# Reading a minibinder's interface with a COQ10 START domain protein

The target is a coenzyme Q-binding protein COQ10 START domain-containing protein, or possibly one domain of it. The site combines a largely hydrophobic helical stretch, the loop leading into it, and neighbouring strands and loops.

Target sequence: MPCFIRVEGLLSDRDADEVFDRVSDFERYAHHTDAVREVTVTADDAGTVDSAWAVNFRGGVLHWTERDVVDRVARNITFEQLTGDFARFVGTWDVREVGDDVVVLFSCEFDMGIPSLEPIINPVAMRALIDSIALILRGLLGEDIELTSSHRDAAVVGS

Starting minibinder, 93 residues: GKILIVLTSFQFDKENMIATFDFEVEKDGLKFIVRLIFDPKKPNILKYFAYSEDGYLMAEGELPLKGELTPEKLVKDMNKVFEEVKKYKKENS

The predicted pose of the binder on its target:
């Protein structure tokens, strides 16, 4: 059963291109937050970026590689896991102007791939990932970023 | 009484697809650590090991797993483990 998370950040008096540049500079993430142990860009071909990640997760570490398609005109990144600890991990970064403000949106779908353990794993995994994204955004863009988040577990059916 | 169950560690062995969970469990003033192990080669059981806070093994065994490990099932299982821990404490006091 897939999990969905969404983390939205609101910034006042910022430049959307500068914000997108920070969000898309994946190798800097480990410098800005302890949530990310290591990130390495292994290929970059005209906005298609492959990278390897090690991220803290509840006393352990998640490892994966991913491919990001970076669209600087749309200020959008779409990504998917290539290999790693998730069974499925896909999502987007989006940066847009709203009036005089800039909104950064992270959203993703993931699946840990252990169906019999999902009721225990999924809430922990969603909270851990939301927390990590929040730490990343505060580190990259400033502690005064205004964050909201939401999540959905597809396990709620029939009640 | 009430039982408190806190997940303190999750580890996944990718090569063998083995998941290991550590829980801190507290009930009736007794606090202990339970390690649950899920092995896809034996998908209908969870192996458990219960340790004192000082790391001494107090109980071990298997818990049936049919379907999902829900929070309700986890509570039921940790109460079963608690009873085994009480037996150990009584026999070794």
């Amino acid at each position: 059963m897939p999990c969905f998370i969404r983390v939205e950040g609101l910034l006042s008096d910022r430049d959307a291109d500068e914000v997108f540049d920070r969000v898309s500079d994946f190798e800097r993430y480990a410098h800005h937050t302890d949530a990310v142990r290591e990130v390495t860009v292994t290929a970059d071909d005209a906005g298609t970026v492959d990278s390897a990640w090690a991220v803290n997760f509840r006393g352990g570490v998640l490892h994966w590689t991913e491919r990001d398609v970076v669209d600087r005109v749309a200020r959008n990144i779409t990504f998917e896991q290539l290999t790693g600890d998730f069974a499925r991990f896909v999502g987007t970064w989006d940066v847009r102007e709203v009036g005089d403000d800039v909104v950064v949106l992270f959203s993703c779908e993931f699946d840990m791939g252990i169906p019999s353990l999902e009721p225990i794993i999924n809430p922990v995994a969603m909270r851990a990932l939301i927390d990590s994204i929040a730490l990343i955004l505060r580190g990259l863009l400033g502690e005064d970023i205004e964050l909201t988040s939401s999540h959905r577990d597809a396990a709620v059916v029939g009640s | 009484g009430k039982i408190l169950i806190v997940l303190t560690s999750f580890q996944f062995d990718k090569e063998n697809m083995i998941a290991t969970f550590d829980f801190e469990v507290e009930k009736d003033g007794l606090k202990f650590i339970v390690r649950l192990i899920f092995d896809p080669k034996k998908p209908n059981i969870l192996k458990y090991f219960a340790y004192s806070e000082d790391g001494y093994l107090m109980a071990e065994g298997e818990l049936p797993l049919k379907g999902e490990l829900t929070p309700e099932k986890l509570v039921k299982d940790m109460n079963k483990v608690f009873e085994e821990v009480k037996k150990y404490k009584k026999e070794n006091s």

Every structure and binding outcome here is computed, and none is measured. Each trial makes one or more substitutions in the reference, the best design so far, and is judged against it. The starting design is the first reference.

## Trial 1: Positions 19 and 67

Does A to Q at position 19, with G to L at position 67, reduce the binder's affinity for the target?

Prediction: Yes, affinity seems to decrease.

The binder's A19, on strand 2, grazes target I114 and L117, while its loop residue G67 brushes target S116. The variant cannot be placed reliably on the target. A polar glutamine may suit that hydrophobic patch poorly, or the loop may need glycine's flexibility, but the pair leaves the cause open. The reference stays.

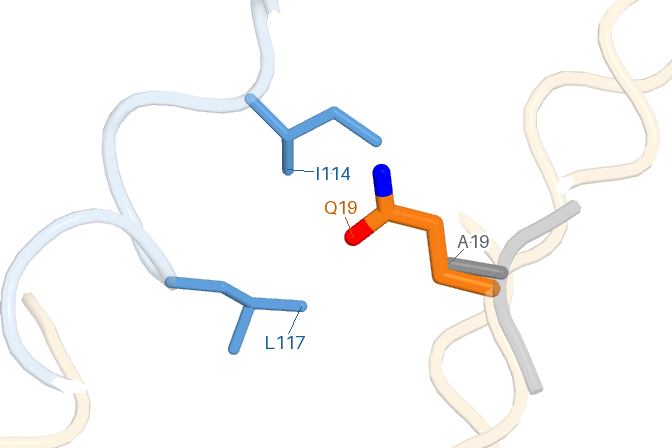
A to Q at binder position 19, with the old side chain gray, the new one orange, and target I114 and L117 blue. Only one of the repeated predictions is pictured each time, with dashes for its possible hydrogen bonds; the text goes by what most predictions agree on, which may be fewer bonds.

## Trial 2: Positions 68 and 71

What is the verdict on E to K at position 68 with P to K at position 71: tighter, looser, or the same binding?

Prediction: About the same.

The binder's loop residue E68 sits near the like charge of target E118. Lysine turns this into a salt bridge and still rests against target S116 and P119. Meanwhile, on binder helix 1, K71 only skims target I120, where proline packs against it. The effects may cancel, or both may be small. Neither substitution is kept.

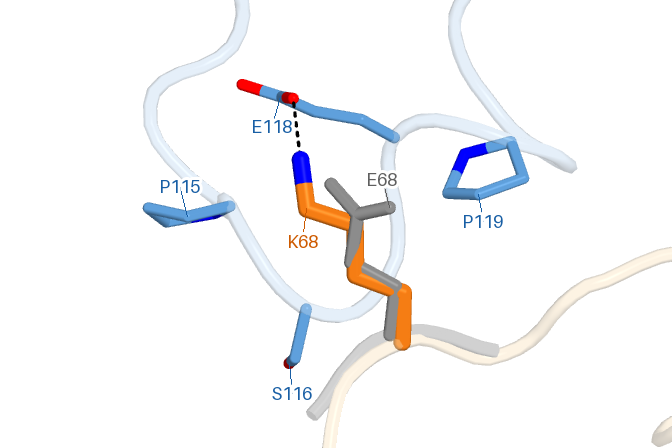
E to K at binder position 68, with target P115, S116, E118 and P119.

## Trial 3: Positions 65 and 71

What is the expected affinity change for L to S at position 65 with P to K at position 71?

Prediction: A decrease.

In the reference, binder loop residue L65 lightly touches target S116, and binder P71 lies against target I120. The variant has no dependable modelled placement and is dropped. Since K71 also appears in the neutral trial 2, suspicion falls on the small, polar serine, though neither substitution is tested alone.

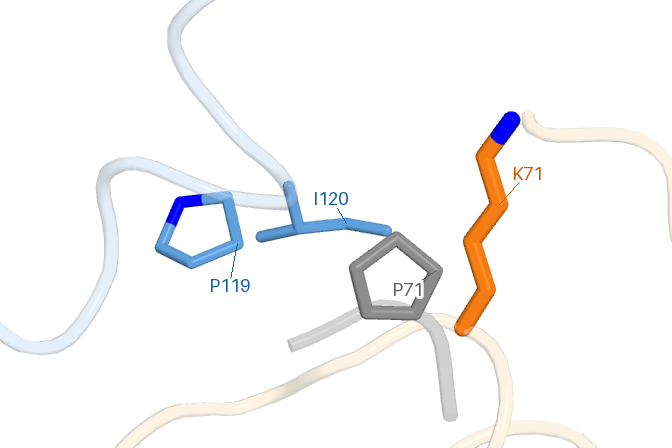
P to K at binder position 71, with target P119 and I120.

## Trial 4: Position 10

Is F to I at position 10 harmful or helpful?

Prediction: Helpful, apparently.

On binder strand 1, both residues pack against target F57 and make a backbone hydrogen bond with target R58. Isoleucine trades a contact with target I121 for one with V124, and binder F12 picks up target L62 and M112. The smaller, strand-favoring side chain may let its neighbour settle into the site. This variant becomes the reference.

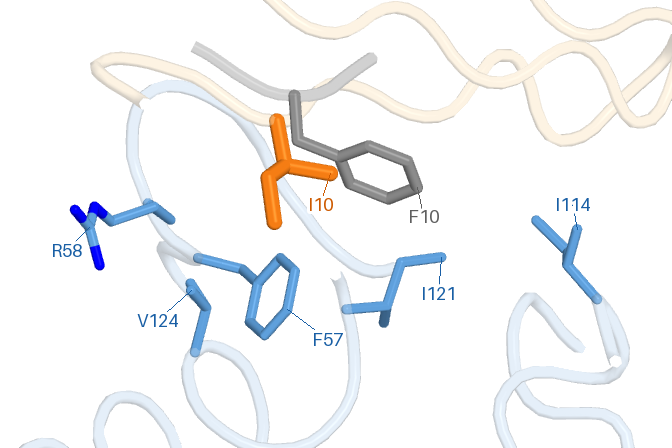
F to I at binder position 10, with target F57, R58, I121 and V124.

## Trial 5: Position 69

Weaker or stronger: the binder with L to F at position 69?

Prediction: Weaker.

Like leucine, phenylalanine in this binder loop makes a backbone hydrogen bond with target S116 and meets target L117 and I120. Elsewhere, binder K14 gains target D85 and binder T70 gains target P119, while binder E68 loses target S116. These shifts do not clearly explain the decline. Leucine stays.

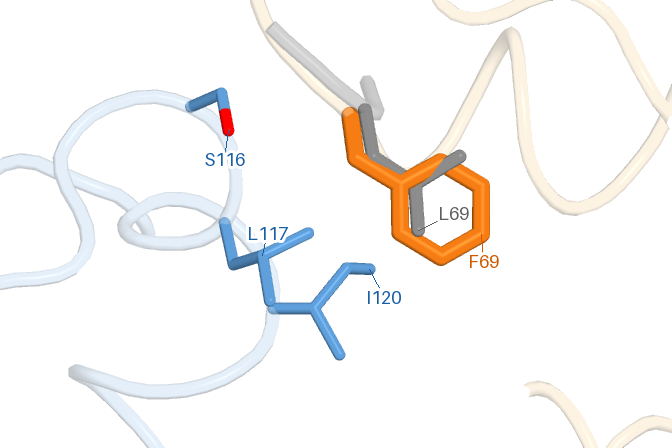
L to F at binder position 69, with target S116, L117 and I120.

## Trial 6: Position 69

Does L to Y at position 69 make this binder stickier to the target?

Prediction: No, about equally sticky.

Tyrosine keeps the backbone bond to target S116 and the packing with L117, but gives up I120. Binder L46 now reaches target L117, perhaps compensating, and binder E68 again loses target S116. Because tyrosine is tolerated, ring size alone cannot explain the phenylalanine result. The reference is unchanged.

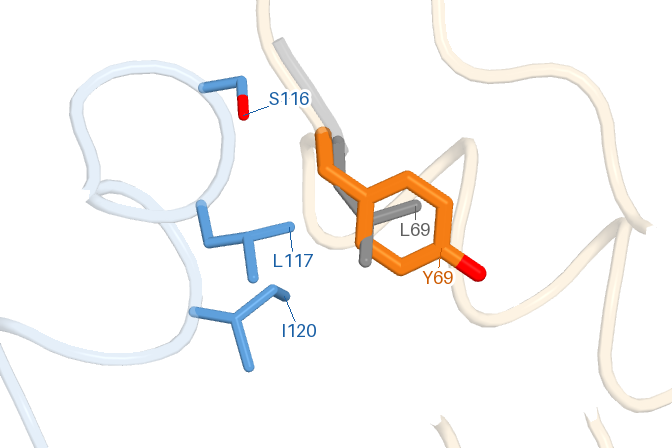
L to Y at binder position 69, with target S116, L117 and I120.

## Trial 7: Position 12

Does F to Y at position 12 reduce the binder's affinity for the target?

Prediction: Yes, affinity seems to fall.

The binder's F12, on strand 1, nestles among target F57, L62 and M112. Tyrosine adds only a hydroxyl, yet the modelled complex becomes uncertain. A plausible reason is the cost of burying a polar group among side chains that offer it no good hydrogen bond. Phenylalanine stays.

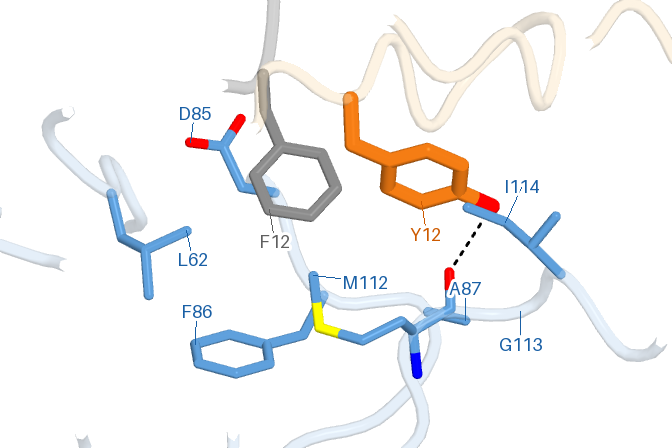
F to Y at binder position 12, with target residues including L62, M112 and I114.

## Trial 8: Position 38

Is binding tighter, looser, or the same with F to L at position 38?

Prediction: Looser.

From binder strand 3, F38 covers target I114 and L117. With leucine, no trustworthy bound arrangement emerges. Leucine is hydrophobic too, so what is missing may be the reach and broad face of the ring. The substitution is set aside.

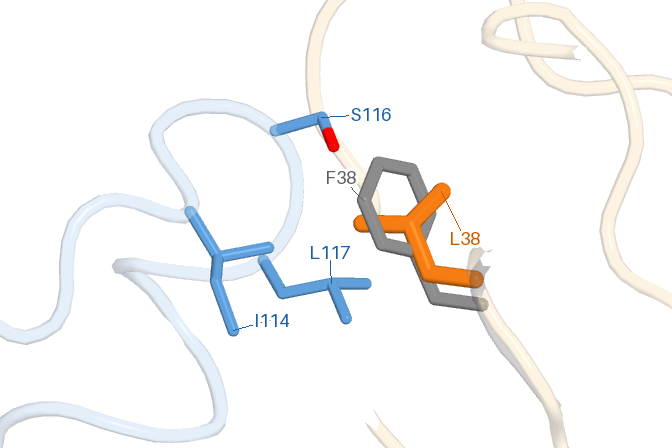
F to L at binder position 38, with target I114, S116 and L117.

## Trial 9: Positions 12 and 65

What affinity change is expected for F to Q at position 12 with L to F at position 65?

Prediction: A large decrease.

Glutamine replaces the binder ring that meets target F57, L62 and M112 with a polar amide. Phenylalanine adds bulk where binder L65 just reaches target S116 and L117. The variant's placement is too uncertain to read new contacts. Losing the ring is a likely cost, but either substitution could contribute, and neither is kept.

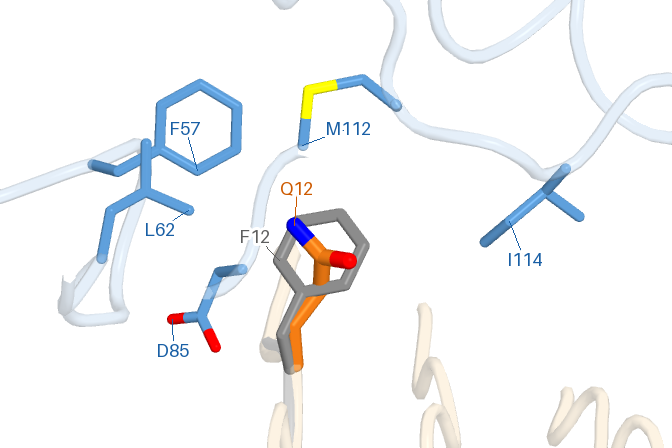
F to Q at binder position 12, laid onto the earlier design's pose, with target F57, L62, D85, M112 and I114.

## Trial 10: Position 65

Is L to R at position 65 harmful or helpful?

Prediction: Very harmful, apparently.

Binder L65 makes only glancing contact with target S116 and L117, too little to explain such a drop, and the arginine variant finds no convincing placement. The leucine may instead support the binder's own loop, a job ill suited to a long, charged side chain. That would also fit the losses in the pairs containing serine or phenylalanine here. The reference stays.

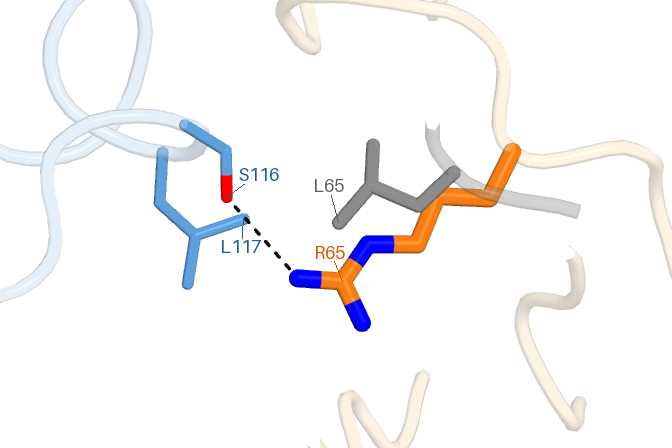
L to R at binder position 65, with target S116 and L117.

## Trial 11: Position 40

Weaker or stronger: the binder with P to Q at position 40?

Prediction: Much stronger.

The binder's P40, in a loop, has no consistent contact with the target. Glutamine brushes target G113 and I114, and binder F12 gains packing against target I121. These additions seem modest for so large a gain, so removing proline's backbone constraint may also help the binder seat itself. The variant, carrying I10 and Q40, becomes the reference.

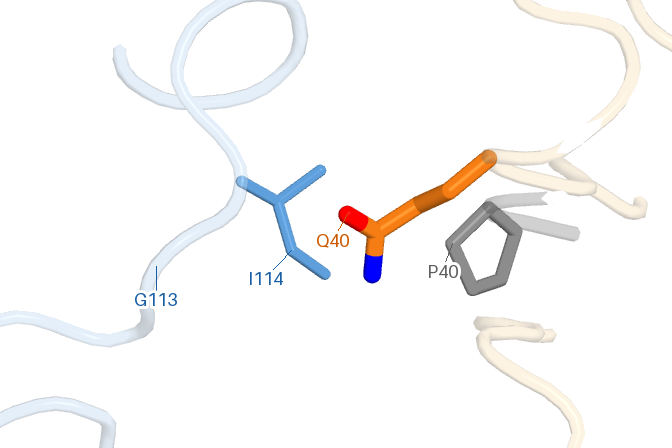
P to Q at binder position 40, with target G113 and I114.

## Trial 12: Position 70

Does T to Y at position 70 make this binder stickier?

Prediction: No, less sticky.

The binder's loop residue T70 skims target P119 and I120, whereas tyrosine packs against P119. Closer contact does not account for a worse result, though the bulky ring might disturb the loop that bonds to target S116. Threonine stays.

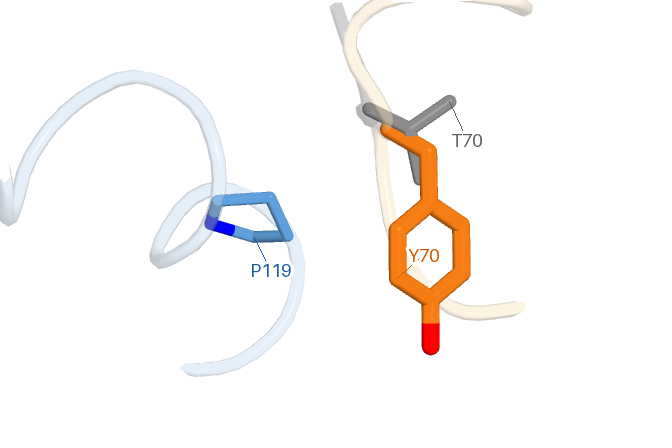
T to Y at binder position 70, with target P119.

## Trial 13: Position 38

Does F to Y at position 38 reduce the binder's affinity?

Prediction: No, affinity seems steady.

Both rings lie against target I114 and L117. Alongside the leucine result, this suggests that an aromatic ring matters here and that, unlike at binder position 12, a hydroxyl can be accommodated. The reference keeps phenylalanine.

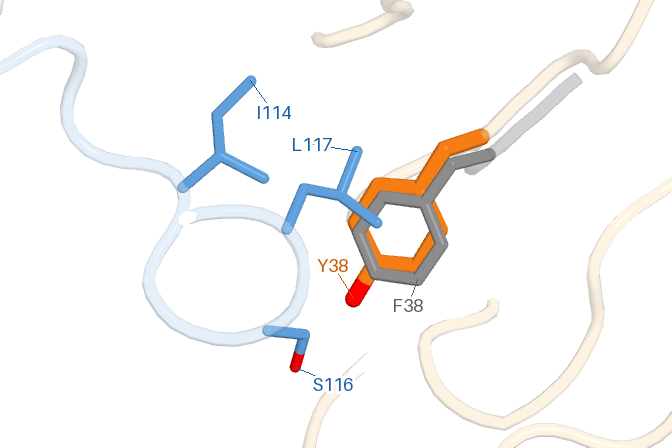
F to Y at binder position 38, with target I114, S116 and L117.

## Trial 14: Positions 7 and 19

What is the verdict on L to V at position 7 with A to V at position 19: tighter, looser, or the same?

Prediction: Tighter.

On binder strand 1, V7 keeps leucine's contact with target V124. Binder V19 packs against target I114 and L117, which alanine only grazes. Binder F21 also gains packing with target I120, and binder Q40 with target I114, while binder I10 loses its packing against target R58. Valine plausibly fills a hydrophobic gap at position 19, but the credit belongs to the pair. Both enter the reference.

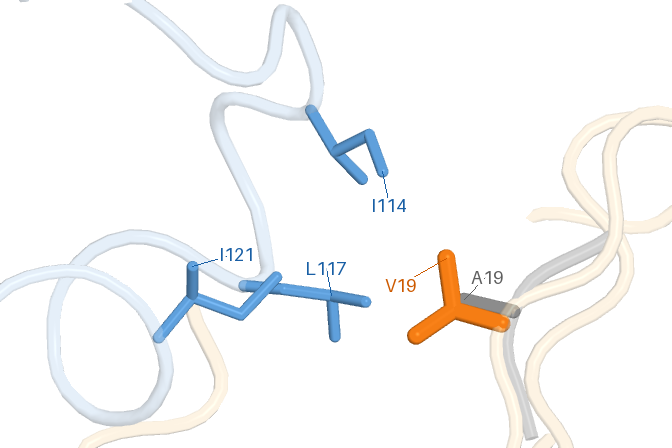
A to V at binder position 19, with target I114, L117 and I121.

## Trial 15: Positions 68 and 71

What is the expected affinity change for E to F at position 68 with P to V at position 71?

Prediction: None to speak of.

Binder F68 removes the like charge near target E118, keeps contact with target P119, and adds P115 and S116. Binder V71 touches target I120 more lightly than proline does. As in trial 2, these effects may offset each other or matter little. Neither substitution is kept.

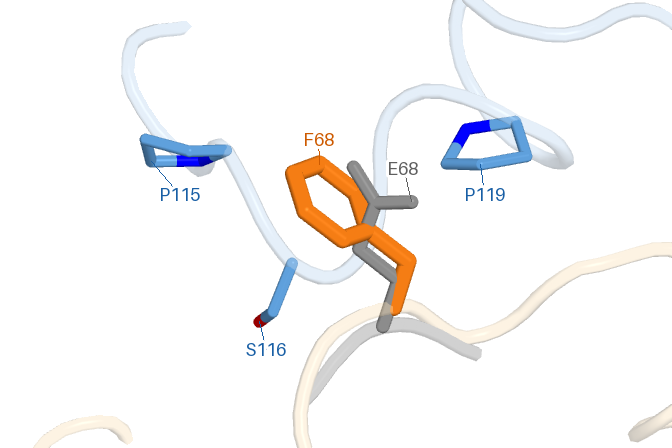
E to F at binder position 68, with target P115, S116 and P119.

## What this target wants from a binder

The best design carries L to V at position 7, F to I at position 10, A to V at position 19 and P to Q at position 40. It is predicted to be far better than the start, with a confidently modelled interface.

Final sequence: GKILIVVTSIQFDKENMIVTFDFEVEKDGLKFIVRLIFDQKKPNILKYFAYSEDGYLMAEGELPLKGELTPEKLVKDMNKVFEEVKKYKKENS

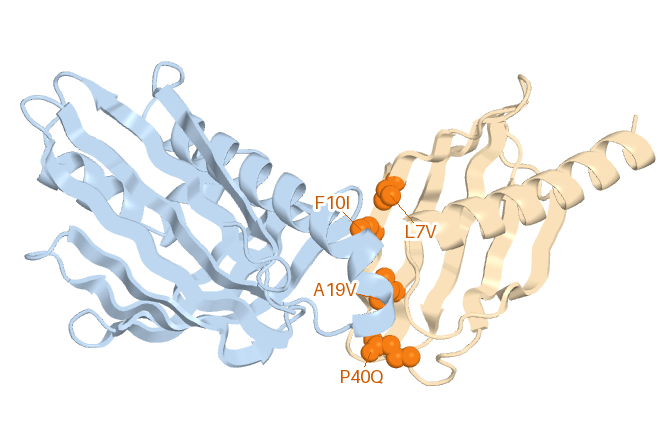
The final complex, with the target pale blue, the binder pale orange, and side chains that differ from the start as orange spheres.

The predictions favor a hydrophobic binder face over target F57, I114, L117, I120, I121 and V124, with backbone hydrogen bonds from binder position 10 to target R58 and from binder position 69 to target S116.

On the binder's strands, they favor isoleucine at 10, phenylalanine at 12, an aromatic ring at 38, and valines at 7 and 19 together. In its loops, they favor glutamine over proline at 40, leucine at 65, and leucine or tyrosine at 69. Binder F21 and L74 add hydrophobic packing but are never varied, while positions 68 and 71 tolerate the pairs tried without benefit.

The predictions disfavor polar groups at binder position 12, leucine at 38, phenylalanine at 69, tyrosine at 70, glutamine at 19 paired with leucine at 67, and especially arginine at 65.